# Swapping residues in a nanobody against thioredoxin

The target was thioredoxin: MSDKIIHLTDDSFDTDVLKADGAILVDFWAEWCGPCKMIAPILDEIADEYQGKLTVAKLNIDQNPGTAPKYGIRGIPTLLLFKTVKWRQPKWVHCLKVS

The starting nanobody, numbered sequentially along its chain, was: ELQLVESGGGLVQAGGSLTVSCAASGFSYITLDMGWSRQAPGKERELVAGIIVEVIIEYADTVKGRFTISRDNAKNTLYLQMNSLKPEDTAMYYCARLVISLGPPPSRRLYWGQGTQVTVSG

This is the structural model for those sequences.
Amino acid sequence: MSDKIIHLTDDSFDTDVLKADGAILVDFWAEWCGPCKMIAPILDEIADEYQGKLTVAKLNIDQNPGTAPKYGIRGIPTLLLFKTVKWRQPKWVHCLKVS
Amino acid sequence: ELQLVESGGGLVQAGGSLTVSCAASGFSYITLDMGWSRQAPGKERELVAGIIVEVIIEYADTVKGRFTISRDNAKNTLYLQMNSLKPEDTAMYYCARLVISLGPPPSRRLYWGQGTQVTVSG
């Protein structure tokens, strides 16, 4: 894993994603998920190339089961792109879903 | 696979305005960057306008103040509004997307449309 990727928990999600400024790409994954492992090197490259423009974060759904259901995630890998603005309520986030 | 289809090109008088569109369709992907490039006869393709990670908008110096890039995510469509058009804006206009594809195998891919011709006369 790249040391530029944020490793989220259910407890840190609000602070690290919803209240963060800018664009955040969140990877919902688990160890048993073969396709998740195939995406990991792509995310490492993106984290390096988009430093200062995009934050890449990962949430392990087995260790942190509380967040994925809130976004209607039914399968992994799922990538959501969060964009927050200060004048909007914290729970409103522009999301692009891919699963 | 992702498909990009441009439309809205045509012949317009200098000083006029035109909007070109790019509709995207296809399988599962997440868009990192999207934008417009153009190629005039005998010239290299050049970037005109881009949206980077949904939040950063950049323009070529030659079009700043005259062109506006925008998108409608519900329609999966990218737009370029071109105002105060000049003969030197004459070119084939191509939309592009840099995406993460989840197809087998997952990859980063750059997709282009077939282009739409914009011709500015007078």

All structures and binding outcomes here were predicted by computation, not measured.

## Trial 1: V53A

The binder's Val53, in CDR2, rested against target Ala23, Tyr50 and Leu54. Trimming it to alanine was predicted to be neutral, so the starting design remained the current lead. The pose shifted, Ala53 met target Lys53 and Leu54, and binder Glu54 left target Leu96. The new packing may have offset the losses.

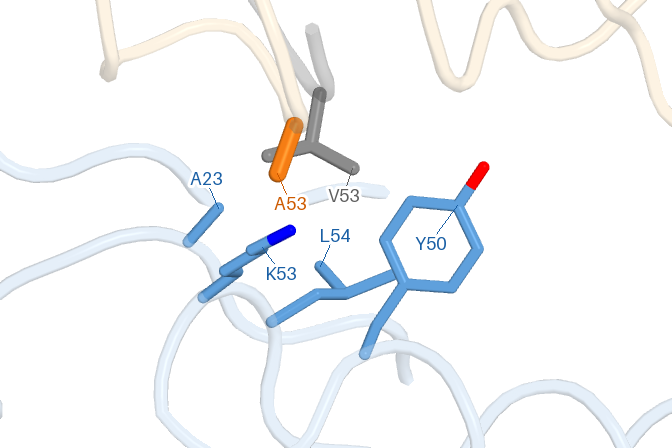
V53A, with the old side chain gray, the new one orange, and target Ala23, Tyr50, Lys53 and Leu54 blue. Only one of the repeated predictions is pictured each time, with dashes for its possible hydrogen bonds; the description keeps to bonds found in a majority of the models.

## Trial 2: L102M+R108Y

In CDR3, Leu102 touched target Ser99, while Arg108 lay across target Ile42 and Ile46 and formed salt bridges with Glu45 and Glu49 on the same helix. The pair was predicted to be very harmful. No reliable pose emerged. Losing the positive charge is a plausible cause, though neither swap was tested alone.

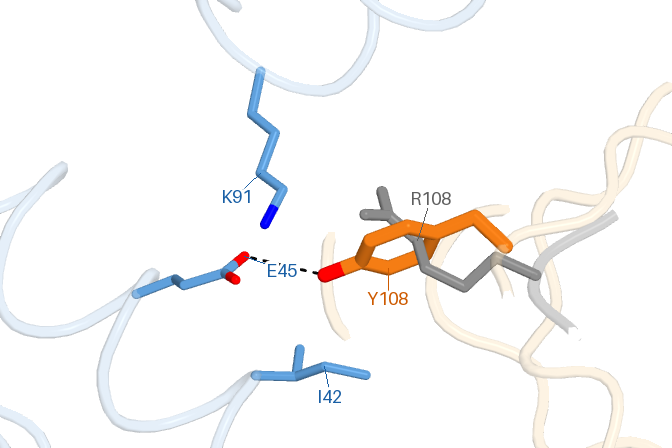
R108Y near target Ile42, Glu45 and Lys91, with the old binder overlaid on the new pose.

## Trial 3: I100A

Ile100 in CDR3 spanned the target's helical Ile46 and strand residue Leu79. With alanine there, the nanobody was predicted to bind worse. Its placement became uncertain, probably because a methyl group cannot cover this hydrophobic patch.

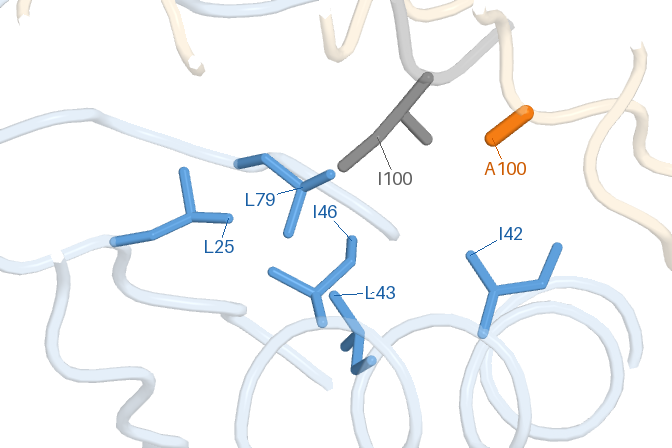
I100A among target Leu25, Ile42, Leu43, Ile46 and Leu79.

## Trial 4: Y29M+V53Y+S107W

Tyr29 in CDR1 grazed target Val98, Ser107 in CDR3 grazed target Ile42, and binder Val53 sat against target Ala23, Tyr50 and Leu54. By the model, this variant was far less likely to bind. It could not be placed with confidence; the new aromatic rings may have crowded the interface.

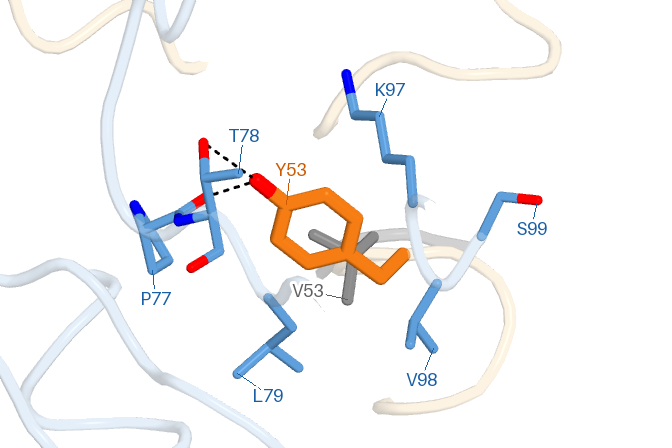
V53Y near target Pro77, Leu79 and Val98, with the old binder overlaid on the new pose.

## Trial 5: L110T

Leu110 in CDR3 had no consistent contact with the target. Threonine was predicted to be beneficial, and this design became the current lead. Thr110 made no lasting contact either, so the contacts do not explain the gain.

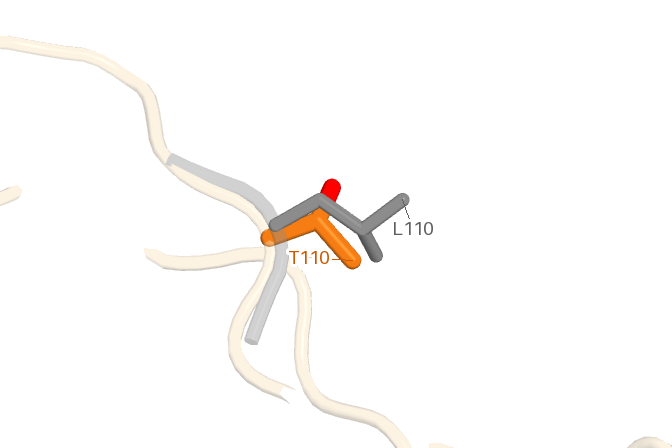
L110T, with no target residue near enough to draw.

## Trial 6: V55G

Val55 in CDR2 leaned on target Lys83. Removing its side chain was predicted to be harmless, and the current lead stood. Glycine lost that contact, which suggests it contributed little.

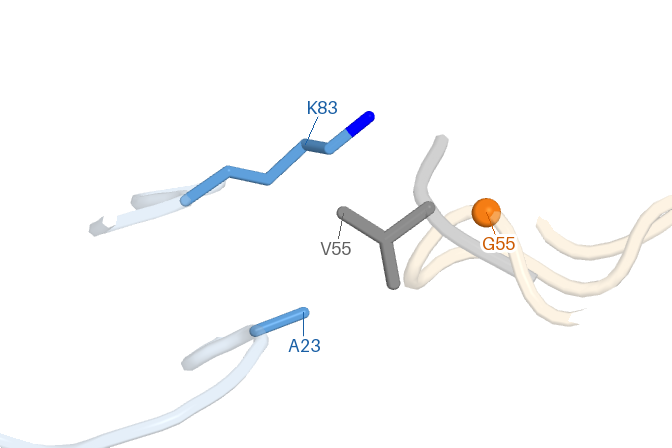
V55G beside target Ala23 and Lys83.

## Trial 7: I30G+R108H

Ile30 in CDR1 nestled among target Leu79, Leu96 and Val98. Binder Arg108 covered target Ile42 and Ile46 and paired with Glu49. Together the swaps were predicted to diminish binding sharply. No dependable pose remained. Glycine removes a hydrophobic side chain and histidine is mostly uncharged, so either could have been responsible.

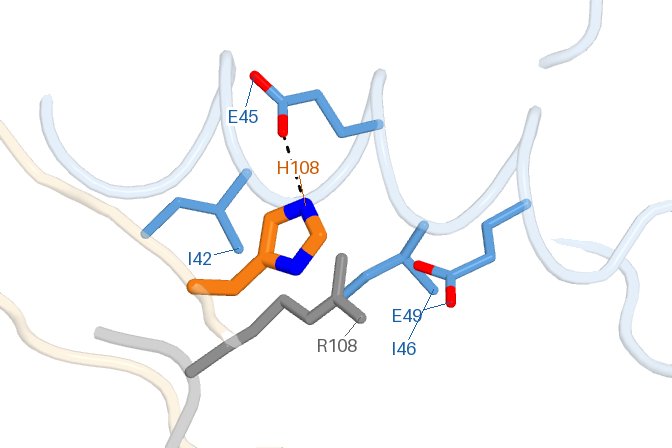
R108H beside target Ile42, Glu45, Ile46 and Glu49.

## Trial 8: R108K

Binder Arg108, with those same contacts, was next changed to lysine. The predicted effect was neutral, and arginine stayed. Lys108 formed salt bridges with target Glu45 and Glu49 and still touched Ile46, suggesting that a long, positive side chain matters more here than arginine itself.

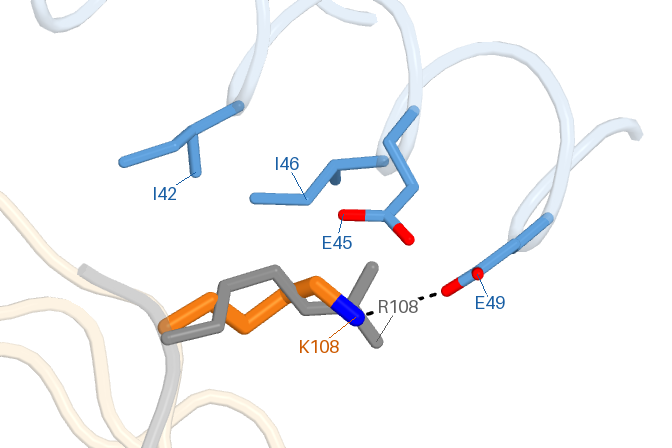
R108K beside target Ile42, Glu45, Ile46 and Glu49.

## Trial 9: Y29M+I52M

Binder Tyr29 skimmed target Val98, and Ile52 in CDR2 pressed against target Tyr50. The double methionine variant was predicted to bind worse. Met29 had no regular partner and Met52 only brushed target Lys53, although binder Glu54 gained packing and a salt bridge with target Lys83. Losing the contact with the Tyr50 ring may have outweighed that gain.

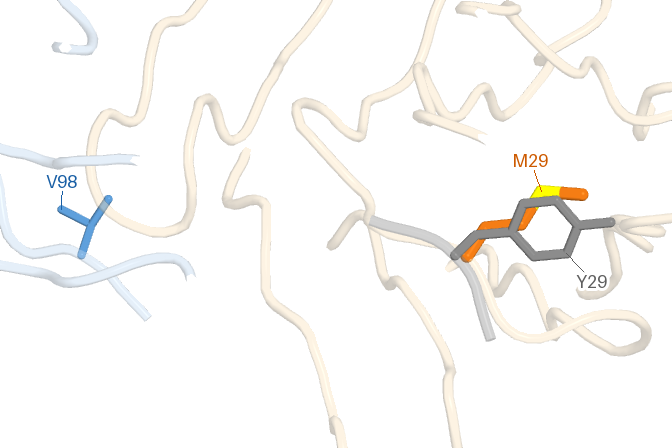
Y29M beside target Val98.

## Trial 10: V53L+I56R+P106V

In CDR2, Val53 contacted target Ala23, Tyr50 and Leu54, and Ile56 contacted target Lys53. Pro106 in CDR3 sat on target Met38 and Ile39. The combination was predicted to be deleterious. Leu53 kept only Leu54, Val106 kept only Ile39, Arg56 scarcely reached the like-charged Lys53, and binder Ile52 left Tyr50. Thinner packing at several sites probably added up.

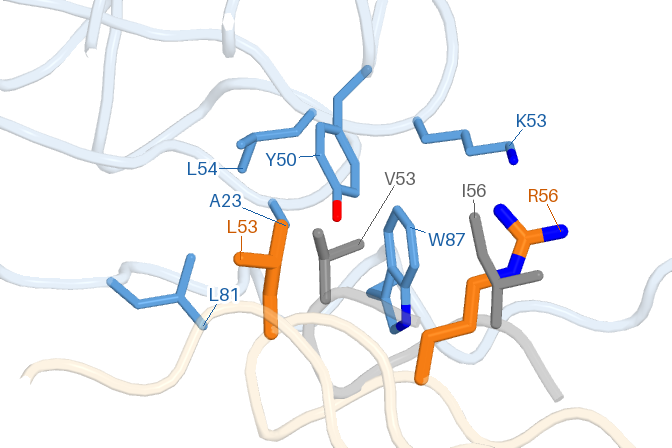
V53L and I56R near target Ala23, Tyr50, Lys53 and Leu54.

## Trial 11: S28N+E54D

In the current lead, Ser28 of CDR1 had no stable contact. Glu54 of CDR2 touched target Leu81 and Leu96 and made a backbone hydrogen bond with Lys83. The swaps were predicted to boost binding, and both were carried forward. Asn28 remained free, Asp54 lay against target Lys83 in a salt bridge, and binder Leu102 lost a contact with target Ile39. Moving an acid from leucines toward a lysine may have helped, but its effect was not isolated.

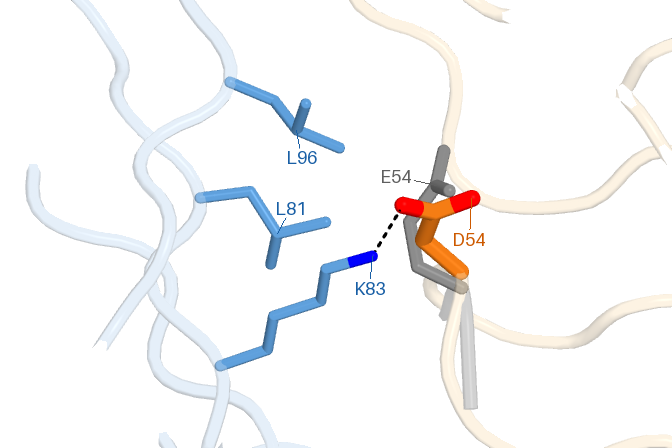
E54D near target Leu81, Lys83 and Leu96.

## Trial 12: D33M+I52L

Asp33 in CDR1 and Ile52 in CDR2 both touched target Tyr50, with Asp33 also hydrogen bonding to it. This design was predicted to bind much worse. Its pose was unreliable. Methionine is a poor substitute for a carboxylate hydrogen bond acceptor, and leucine's different branching may also have disturbed the fit.

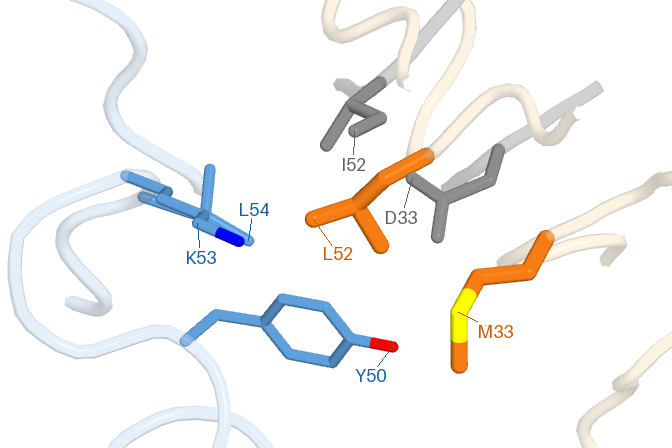
D33M and I52L near target Tyr50, Lys53 and Leu54.

## Trial 13: V53I+P106V+R108Y

Binder Val53 met target Ala23, Tyr50 and Leu54, while binder Pro106 and Arg108 lined the target helix from Met38 to Glu49. The model made binding far less likely after these swaps. No trustworthy pose was found. Charge loss at binder position 108 was again a suspect, though only one of three.

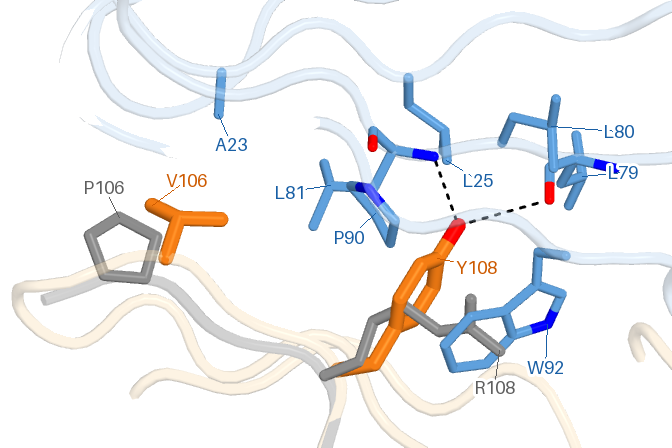
R108Y and P106V near target Leu25, Leu79, Leu81 and Trp92, with the old binder overlaid on the new pose.

## Trial 14: D54G+V55G+L98K

Binder Asp54 and Val55 both touched target Lys83, Asp54 with a salt bridge, while Leu98 in CDR3 grazed target Tyr50. The trio was predicted to be helpful and entered the current lead. Gly54 only brushed target Ala23 and Lys53, and Gly55 and Lys98 had no persistent partners.

The pose shifted, however: binder Ile30 gained target Leu25 and Leu96, binder Ile52 gained target Lys53, and binder Val53 left target Ala23. A more flexible CDR2 may have let other residues settle better, though no single swap can be credited.

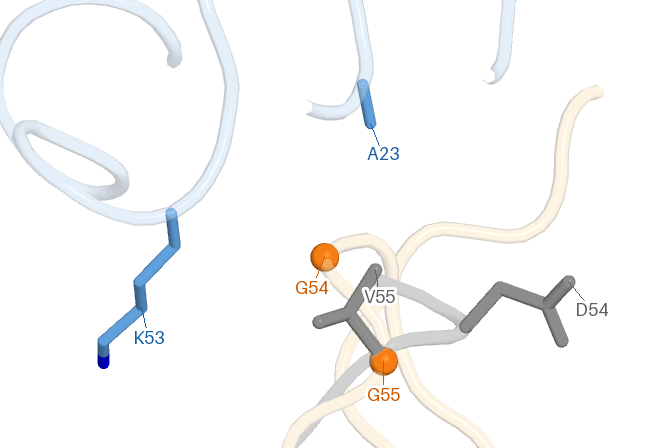
D54G and V55G near target Ala23 and Lys53, with the old binder overlaid on the new pose.

## Trial 15: I30K+D33I

Binder Ile30 now sat among target Leu25, Leu79 and Leu96, and binder Asp33 still hydrogen bonded to target Tyr50. Replacing both was predicted to be strongly deleterious. The model gave no credible pose, perhaps because the swaps put a charge among leucines and removed a hydrogen bond.

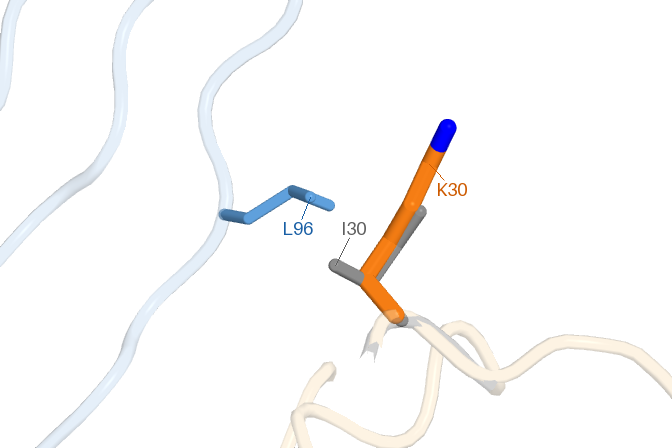
I30K near target Leu96, with the old binder overlaid on the new pose.

## Trial 16: Y29I+L32V+V53Y

In CDR1, Tyr29 lightly touched target Leu96, and Leu32 lay against target Ile46 and Tyr50. Binder Val53 met target Tyr50, Leu54 and Leu81. Predicted binding diminished greatly, and the pose was uncertain. Valine may have been too short at position 32, or tyrosine too bulky at 53.

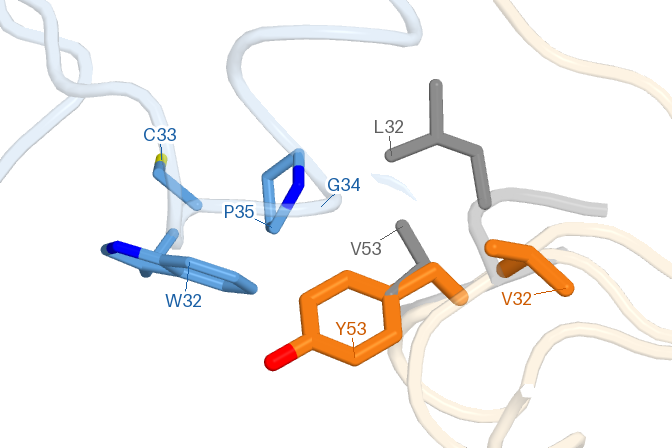
V53Y and L32V near target Trp32, Cys33, Gly34 and Pro35, with the old binder overlaid on the new pose.

## Trial 17: V53L

Binder Val53, against target Tyr50, Leu54 and Leu81, was this time changed alone. Leucine was predicted to be harmful. It lost Tyr50, and binder Ile30, Ile100 and Leu102 lost target Leu25, Leu79 and Ile39, respectively.

There were gains too: a backbone hydrogen bond from binder Gly54 to target Lys83, a salt bridge from binder Glu58 to target Lys53, and contact between binder Ile100 and target Ile42. These apparently could not repay the hydrophobic packing that the longer side chain disturbed.

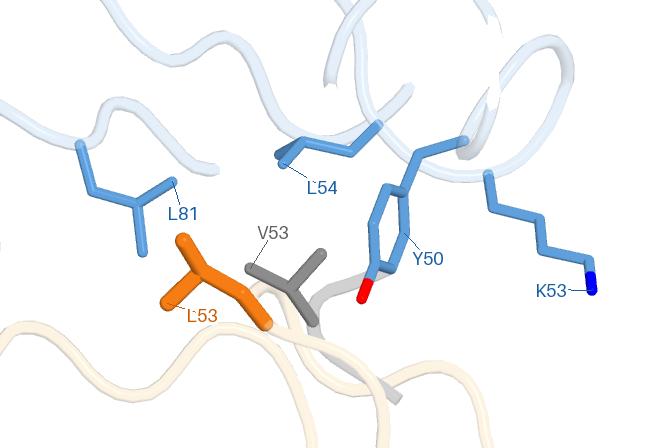
V53L among target Tyr50, Lys53, Leu54 and Leu81.

## Trial 18: N28A

Asn28 in CDR1 made only glancing contact with target Leu96 and Lys97. Alanine was predicted to be harmless, and the current lead was unchanged. Ala28 had no consistent contact, and binder Leu102 left target Val98. The asparagine side chain seemed dispensable.

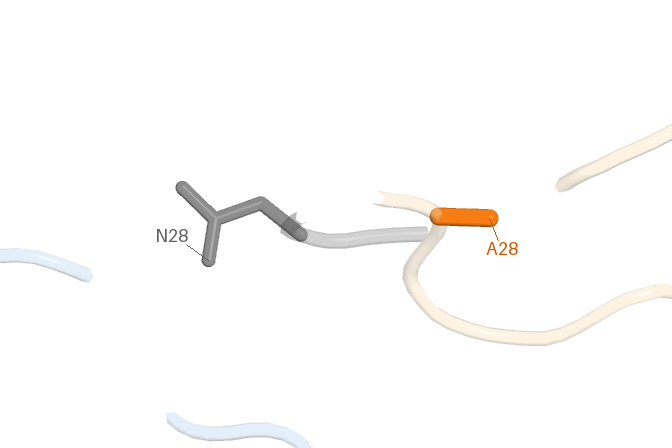
N28A, with the old binder overlaid on the new pose and no target residue near enough to draw.

## The final design

The best design came from trial 14 and carried S28N+E54G+V55G+L98K+L110T: ELQLVESGGGLVQAGGSLTVSCAASGFNYITLDMGWSRQAPGKERELVAGIIVGGIIEYADTVKGRFTISRDNAKNTLYLQMNSLKPEDTAMYYCARKVISLGPPPSRRTYWGQGTQVTVSG

It was predicted to bind far better than the starting nanobody, with moderate confidence in the modelled interface. None of its changed side chains made a substantial target contact, so the gains may have been indirect.

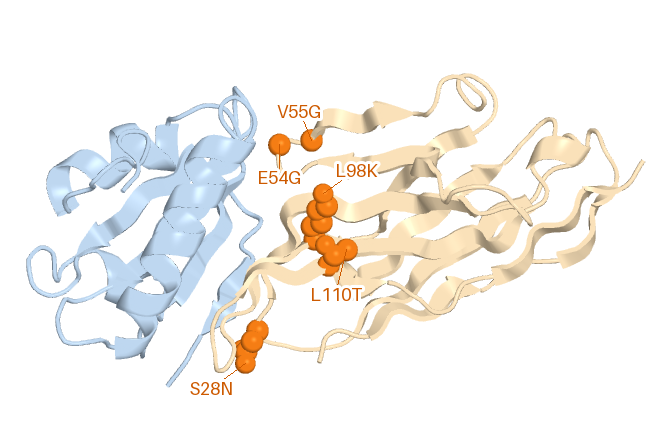
The final complex, with the target pale blue, the binder pale orange and side chains that differ from the start as orange spheres.

## What this target wants from a binder

The predictions favored hydrophobic side chains at binder positions 30, 32, 100, 102 and 106, covering the target's helical Met38, Ile39 and Ile46 and its strand residues Leu25, Leu79 and Leu96. Around target Tyr50, they favored a hydrogen bond acceptor at binder position 33, isoleucine at 52 and a small nonpolar residue at 53. Target Glu45 and Glu49 were suited by arginine or lysine at binder position 108. Among these positions, only 53, 100 and 108 were tested by single swaps.

The predictions also favored threonine at binder position 110, and glycines at 54 and 55 together with lysine at 98. They argued against trimming Ile100 or enlarging Val53 and, from combined swaps only, against replacing Ile30, Asp33 or Ile52 or removing the positive charge at 108.